Designing a nanobody against a bacterial glutaredoxin

The target is a bacterial glutaredoxin: MAKVRMYCTRFCPYCIMAIRLLTKKGQEIEKIFVDDDPSLRDHMIEESQGRTTVPQIFIDEAHIGGYTDMVQLDHNDALDSLLTAEAAI

The starting nanobody, numbered sequentially along its chain: EVQLVESGGGLVQAGGSLGLSCSASGLISRIIMMGWYRQAPGKQREFVARILDSGSIKYADTVKGRFTISRDNAKNTVYLQMNSLKPEDTAVYYCSSILRISGTYWGQGTLVTVSS

All structures and binding outcomes here are computed predictions, not measurements.

1. What happens when the binder's CDR2 loop takes Arg50Tyr and Ser54Asp? Predicted binding is greatly reduced, and the mutant has no reliable pose. In the starting design, Arg50 forms a salt bridge with the target's Asp60, and Ser54 hydrogen-bonds to that residue's backbone. Removing a positive charge and adding a negative one plausibly suits this acidic loop poorly.

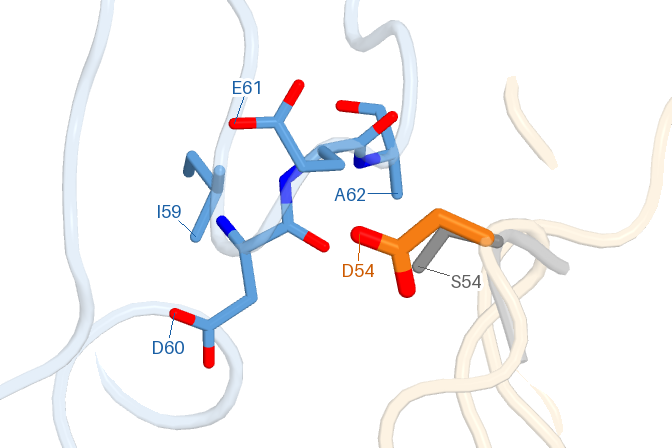
Ser54Asp is laid onto the earlier pose near the target's Asp60 and Glu61, with the old side chain gray, the new one orange and target residues blue. Only one of the repeated predictions is pictured each time, with dashes for its possible hydrogen bonds; the discussion ignores those that don't recur across predictions.

2. How does the binder fare with Leu52Asn in CDR2 and Ile101Leu in CDR3? It is far inferior to the starting design by the score. Asn52 still touches the target's Ala62 and adds a hydrogen bond to the Asp60 backbone, while the backbone bond from position 101 moves from Asn76 to Gln72. The binder's Ser54 loses Ala62, but Arg50 gains contacts, so the size of the drop is not well explained.

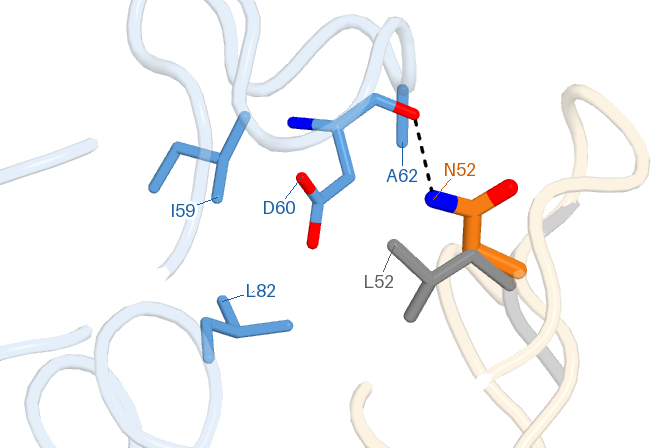
Leu52Asn is shown with the target's Ile59, Asp60, Ala62 and Leu82.

3. What comes of Arg50Leu with Ser54Arg in the binder's CDR2? The mutant is much less likely to bind, by the model, and no dependable pose emerges. Leucine cannot reproduce the salt bridge to the target's Asp60, and arginine is far bulkier than the serine lying against Glu61 and Ala62. Simply keeping a positive charge somewhere in CDR2 appears insufficient.

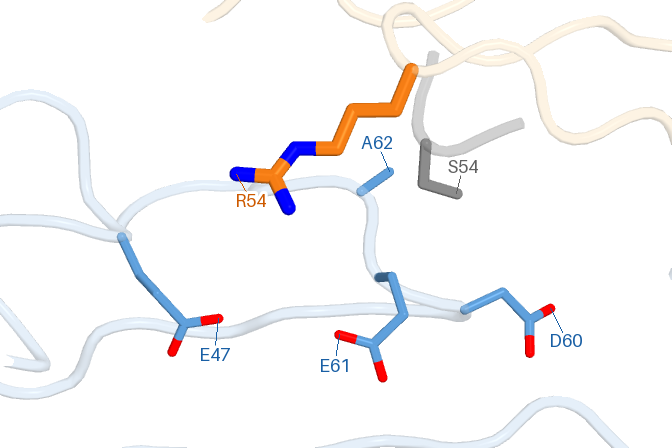
Ser54Arg is shown with the target's Glu47, Asp60, Glu61 and Ala62.

4. And if the binder takes Lys58Arg in CDR2 and Thr104Phe in CDR3? Predicted affinity is higher, and this mutant becomes the running best. Arg58 keeps lysine's salt bridge to the target's Asp60 and also bonds to the Met1 backbone. Where threonine only grazed the target, Phe104 rests against Ala78, Ser81 and Ile89, a largely nonpolar surface suited to an aromatic ring. The binder's Arg50 gains backbone bonds to Ser81 and Leu82, although Arg100 and Ser102 lose contacts. Either substitution could account for the gain.

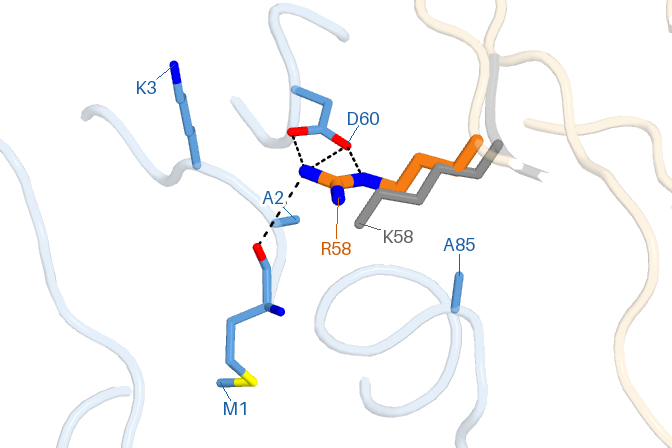
Lys58Arg is shown with the target's Met1, Ala2, Lys3, Asp60 and Ala85.

5. What do Arg30Leu in the binder's CDR1 and Ser102Arg in CDR3 do? Predicted binding is improved, and both are carried forward. Arg30 only brushed the target's Gln49, and Leu30 makes no lasting contact. Position 102 recovers its backbone hydrogen bond to Asn76, the binder's Arg100 regains the His63 backbone, and Ile101 meets Gln72. Since the bond at 102 uses the main chain, any benefit there may come from how the loop sits.

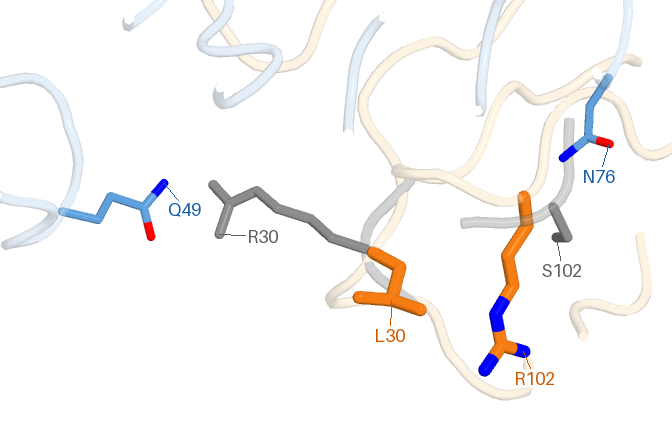
Ser102Arg and Arg30Leu are shown with the target's Gln49 and Asn76.

6. Where do Leu52Phe and Arg100Asn leave the binder? Far below the running best by the score, and without a trustworthy pose. Leu52 lies against the target's Ala62, where a ring may be too large. Arg100 bonds to the backbone of His63 and Ile64, a strand that the shorter asparagine may struggle to reach.

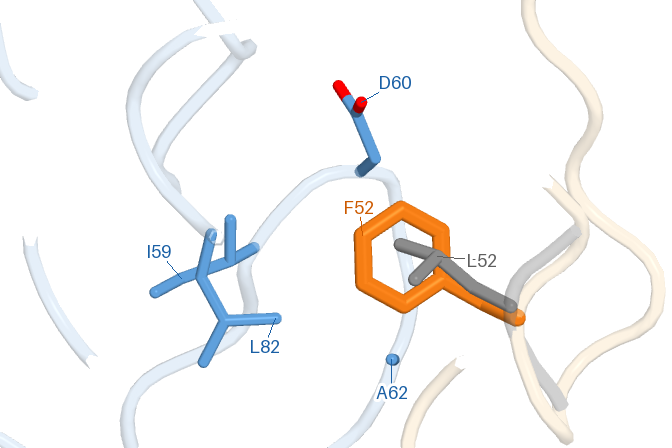
Leu52Phe is shown with the target's Ile59, Asp60, Ala62 and Leu82.

7. What follows from Asp53Trp in the binder's CDR2 together with Arg100Ser? Predicted affinity is much lower. Asp53 hardly met the target's Ala62, and tryptophan finds no stable partner. Ser100 bonds to Gln49 and the His63 backbone but lets go of Ile64. The pose shifts, costing the binder its Arg50 salt bridge and the packing of Phe47 on Ala85 and Glu86. Those losses may outweigh the contacts gained.

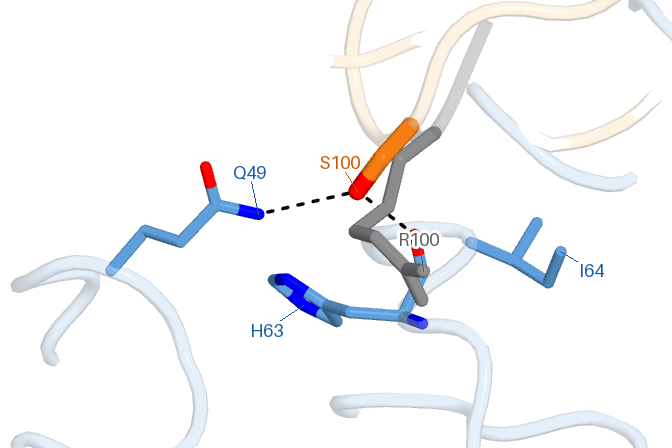
Arg100Ser is shown near the target's Gln49, His63 and Ile64, with the old binder laid onto the new pose.

8. How does the binder respond to Met33Val in CDR1 and Arg50Gln? It is less likely to bind, by the model. Methionine and valine alike only skim the target's Leu82. The larger contact change is at 50, where arginine engaged Asp60, Ser81 and Leu82, and glutamine merely grazes Ala85. A shorter, neutral side chain probably cannot span those partners.

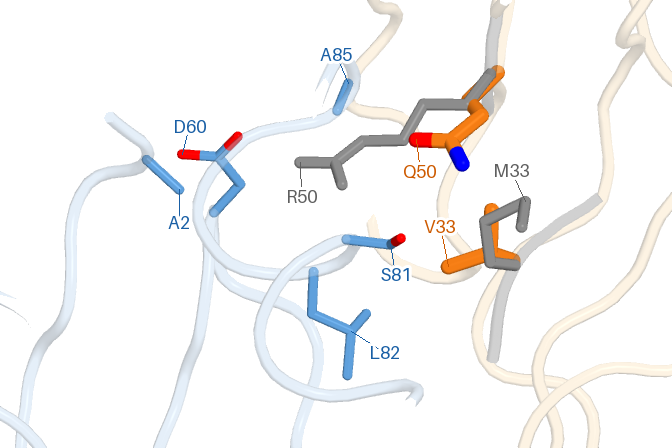
Arg50Gln and Met33Val are shown with the target's Asp60, Ser81, Leu82 and Ala85.

9. What about Ile98Leu and Arg100Ile, both in the binder's CDR3? Predicted binding is sharply reduced, and the placement becomes uncertain. Ile98 nestles against Ala78 and Leu82 on a target helix, where leucine's different branching might fit less well. At 100, isoleucine has no side-chain donors to offer the His63 and Ile64 backbone. The two effects cannot be separated.

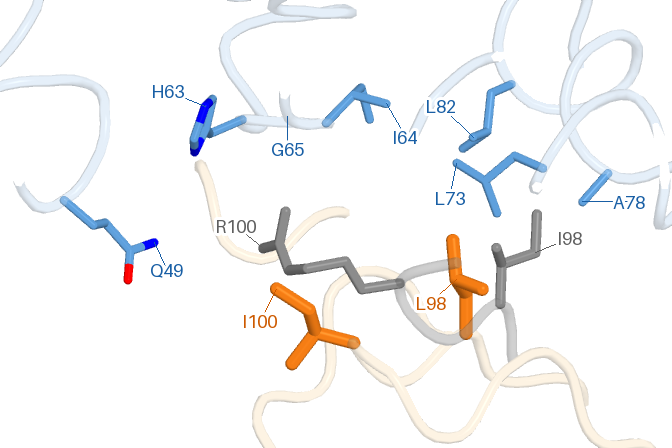
Arg100Ile and Ile98Leu are laid onto the earlier pose near the target's His63, Ile64, Ala78 and Leu82.

10. Suppose the binder carries Ser54Gln and Arg102Pro: what then? The mutant is far inferior by the score. Gln54 still lies against the target's Glu61 and Ala62 but lacks serine's bond to the Asp60 backbone. Pro102 touches Gln72 and gives up the bond to Asn76, perhaps because proline has no backbone NH and restricts the loop's shape. The binder's Arg50 also loses some of its hold on Ser81 and Leu82.

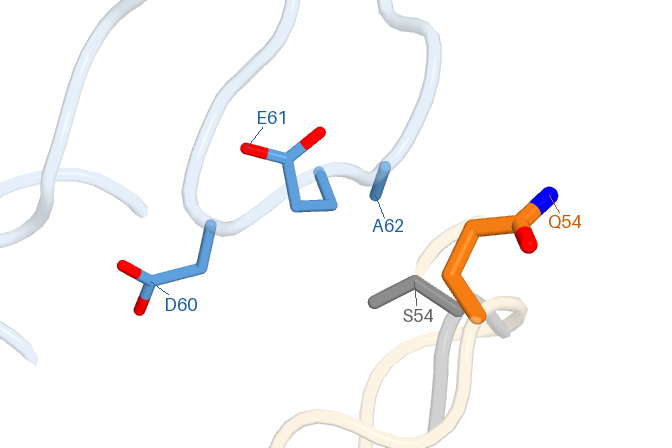
Ser54Gln is shown with the target's Asp60, Glu61 and Ala62.

11. What results from pairing Arg50Leu with Arg100Ser in the binder? Predicted affinity is far lower, with no convincing pose. In the running best, these arginines bond to separate stretches of target backbone, at Ser81 and Leu82 and at His63 and Ile64. Replacing both plausibly loosens two anchors at once, though each substitution has only been seen alongside another.

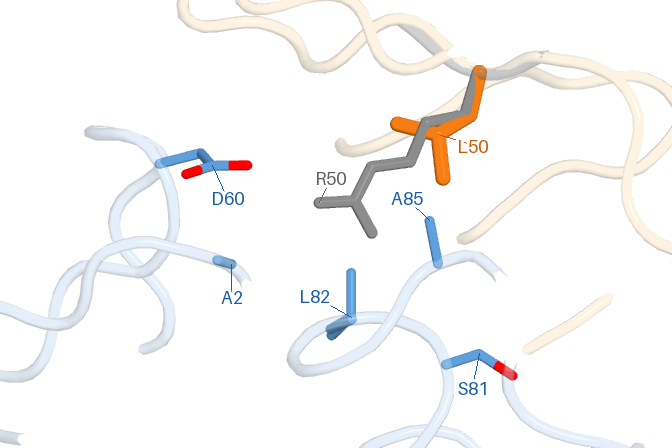
Arg50Leu is laid onto the earlier pose near the target's Asp60, Ser81, Leu82 and Ala85.

12. How do Ile98Phe and Ile101Ala play out in the binder's CDR3? By the model, binding is much less likely, and no pose is well defined. Phenylalanine may crowd the space that Ile98 fills beside the target's Ala78 and Leu82. Alanine removes most of the side chain that lay on Asp69 and Gln72, but whether that matters cannot be told from this pair.

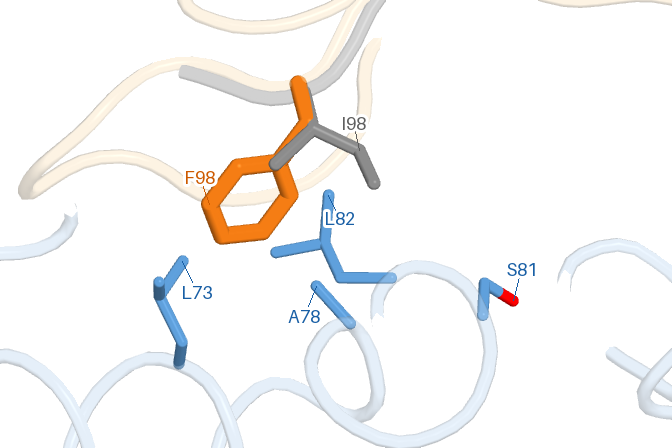
Ile98Phe is laid onto the earlier pose near the target's Leu73, Ala78, Ser81 and Leu82.

13. What is the effect of Asp53Asn with Ile101Met on the binder? Predicted binding is strongly reduced. Position 53 goes from a faint touch on the target's Ala62 to no steady contact. Met101 lies against Arg51, leaving behind isoleucine's contacts with Asp69, Gln72 and Asn76, and the binder's Arg100 loses its bond to Ile64. The flexible methionine may settle CDR3 differently.

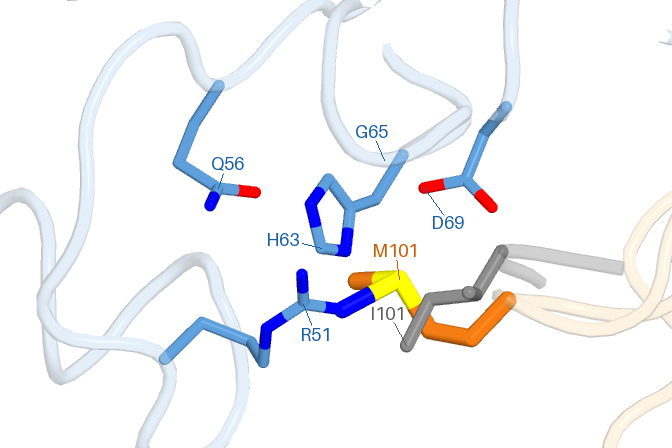
Ile101Met is shown near the target's Arg51, His63 and Asp69, with the old binder laid onto the new pose.

14. What if the binder takes Arg58Lys, a reversion, with Leu99Ile in CDR3? The mutant is inferior to the running best by the score. Position 99 remains at the fringe of the target's Leu73. Lys58 keeps Ala85 but loses Met1, Ala2 and the Asp60 salt bridge, while the binder's Arg50 releases Ser81 and Leu82. Charge alone seems not to be what matters at 58, since lysine preserves it.

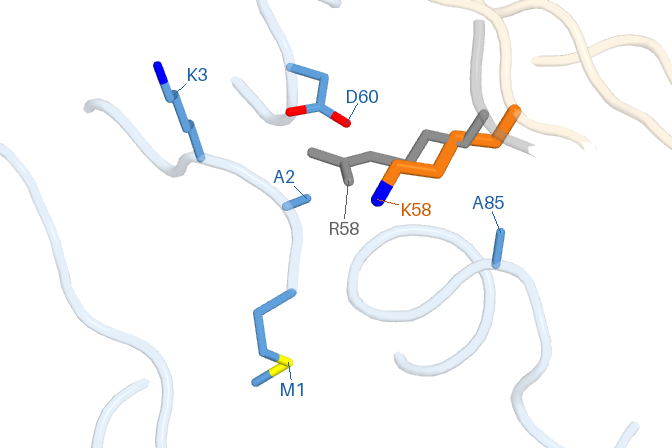
Arg58Lys is shown with the target's Met1, Ala2, Asp60 and Ala85.

15. How does the binder do with Leu52Ile and Ile101Thr? Its predicted affinity is much lower. Ile52 meets the target's Ala62 as leucine did. Thr101 only brushes the helix from Asp69 to Asn76, without isoleucine's packing or backbone bond, and the binder's Arg100 loses its bond to Ile64. These losses need not be the cause, as altered branching at 52 could also matter.

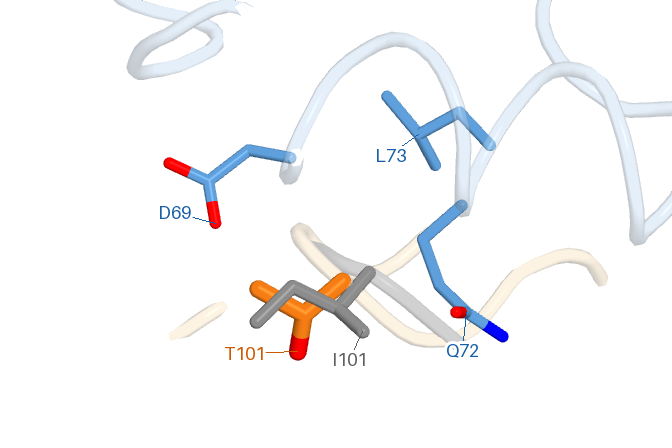
Ile101Thr is shown with the target's Asp69, Gln72 and Leu73.

16. What do Arg58His and Ile101Gly bring to the binder? The mutant is superior by the score and takes over as the running best. His58 hydrogen-bonds to the target's Asp60 and keeps Ala85, while Gly101 scarcely touches the helix. The binder's Arg50 loses its salt bridge but gains Ala85, Tyr37 bonds to Ser81, and Arg100 trades its bond to Ile64 for packing. The contacts do not readily explain the gain. Glycine may allow a backbone shape that the other residues tried at 101 resist, or histidine may be responsible.

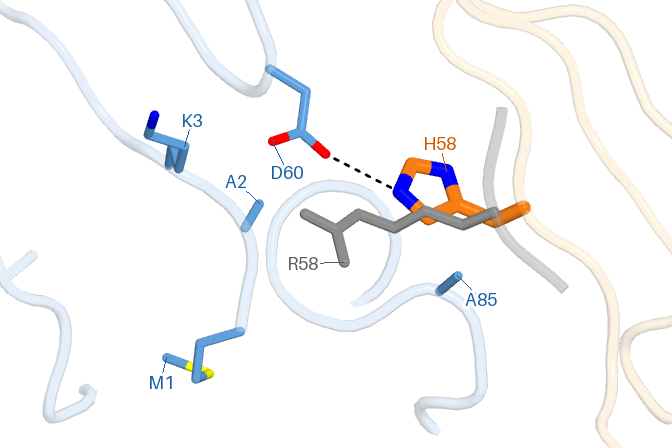
Arg58His is shown with the target's Met1, Ala2, Asp60 and Ala85.

17. What happens with Gly101Arg and Arg102Phe in the binder's CDR3? Predicted binding is reduced. Arg101 reaches the target's Asp69 but also comes close to its Arg51, where like charges may repel. Phe102 preserves the backbone bond to Asn76, showing that this bond does not require arginine, while the binder's Phe104 loses Asp77.

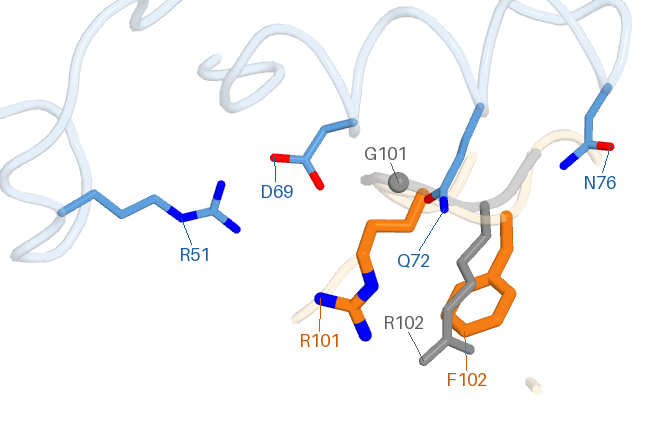
Gly101Arg and Arg102Phe are shown with the target's Arg51, Asp69, Gln72 and Asn76.

The best design overall is mutant 16, which differs from the start by Arg30Leu, Lys58His, Ile101Gly, Ser102Arg and Thr104Phe. It has a confidently modelled interface and is far superior to the start by the score.

Its sequence is: EVQLVESGGGLVQAGGSLGLSCSASGLISLIIMMGWYRQAPGKQREFVARILDSGSIHYADTVKGRFTISRDNAKNTVYLQMNSLKPEDTAVYYCSSILRGRGFYWGQGTLVTVSS

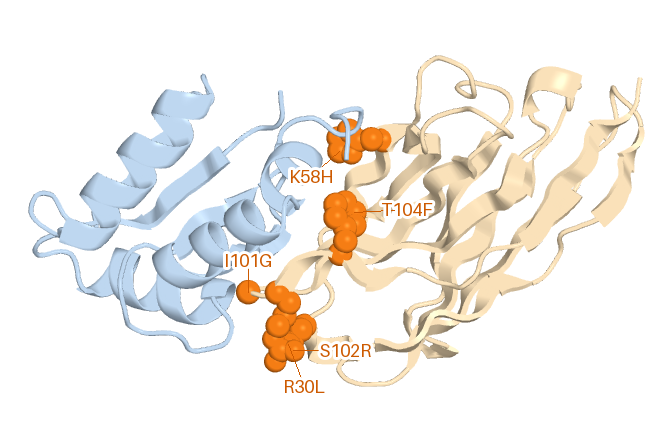
The final complex shows the target in pale blue, the binder in pale orange and the side chains that differ from the start as orange spheres.

So what does this target want from a binder? The predictions favor arginines at binder positions 50 and 100, long donors that reach the target's backbone at Ser81 and Leu82 and at His63. Every mutant replacing either fares worse, whereas the Arg50 salt bridge appears dispensable. Around the target's Asp60, they favor a small hydrogen-bonding serine at 54 and histidine, or otherwise arginine, at 58.

For packing, the predictions favor the binder's Leu52 on the target's Ala62, Ile98 on Ala78 and Leu82, and an aromatic Phe104 spanning Ala78 to Ile89. The binder's Ile32 covers Ile64, while its framework residues Tyr37, Arg45, Phe47 and Trp106 meet the target's C-terminal end, though none of these is varied. Glycine suits binder position 101, beside a residue at 102 whose backbone can bond to Asn76.

The predictions argue against larger or charged residues at 54, reshaped side chains at 52 and 98, proline at 102, and a positive charge at 101 near the target's Arg51. Because every mutant carries a pair of substitutions, each of these preferences remains an inference.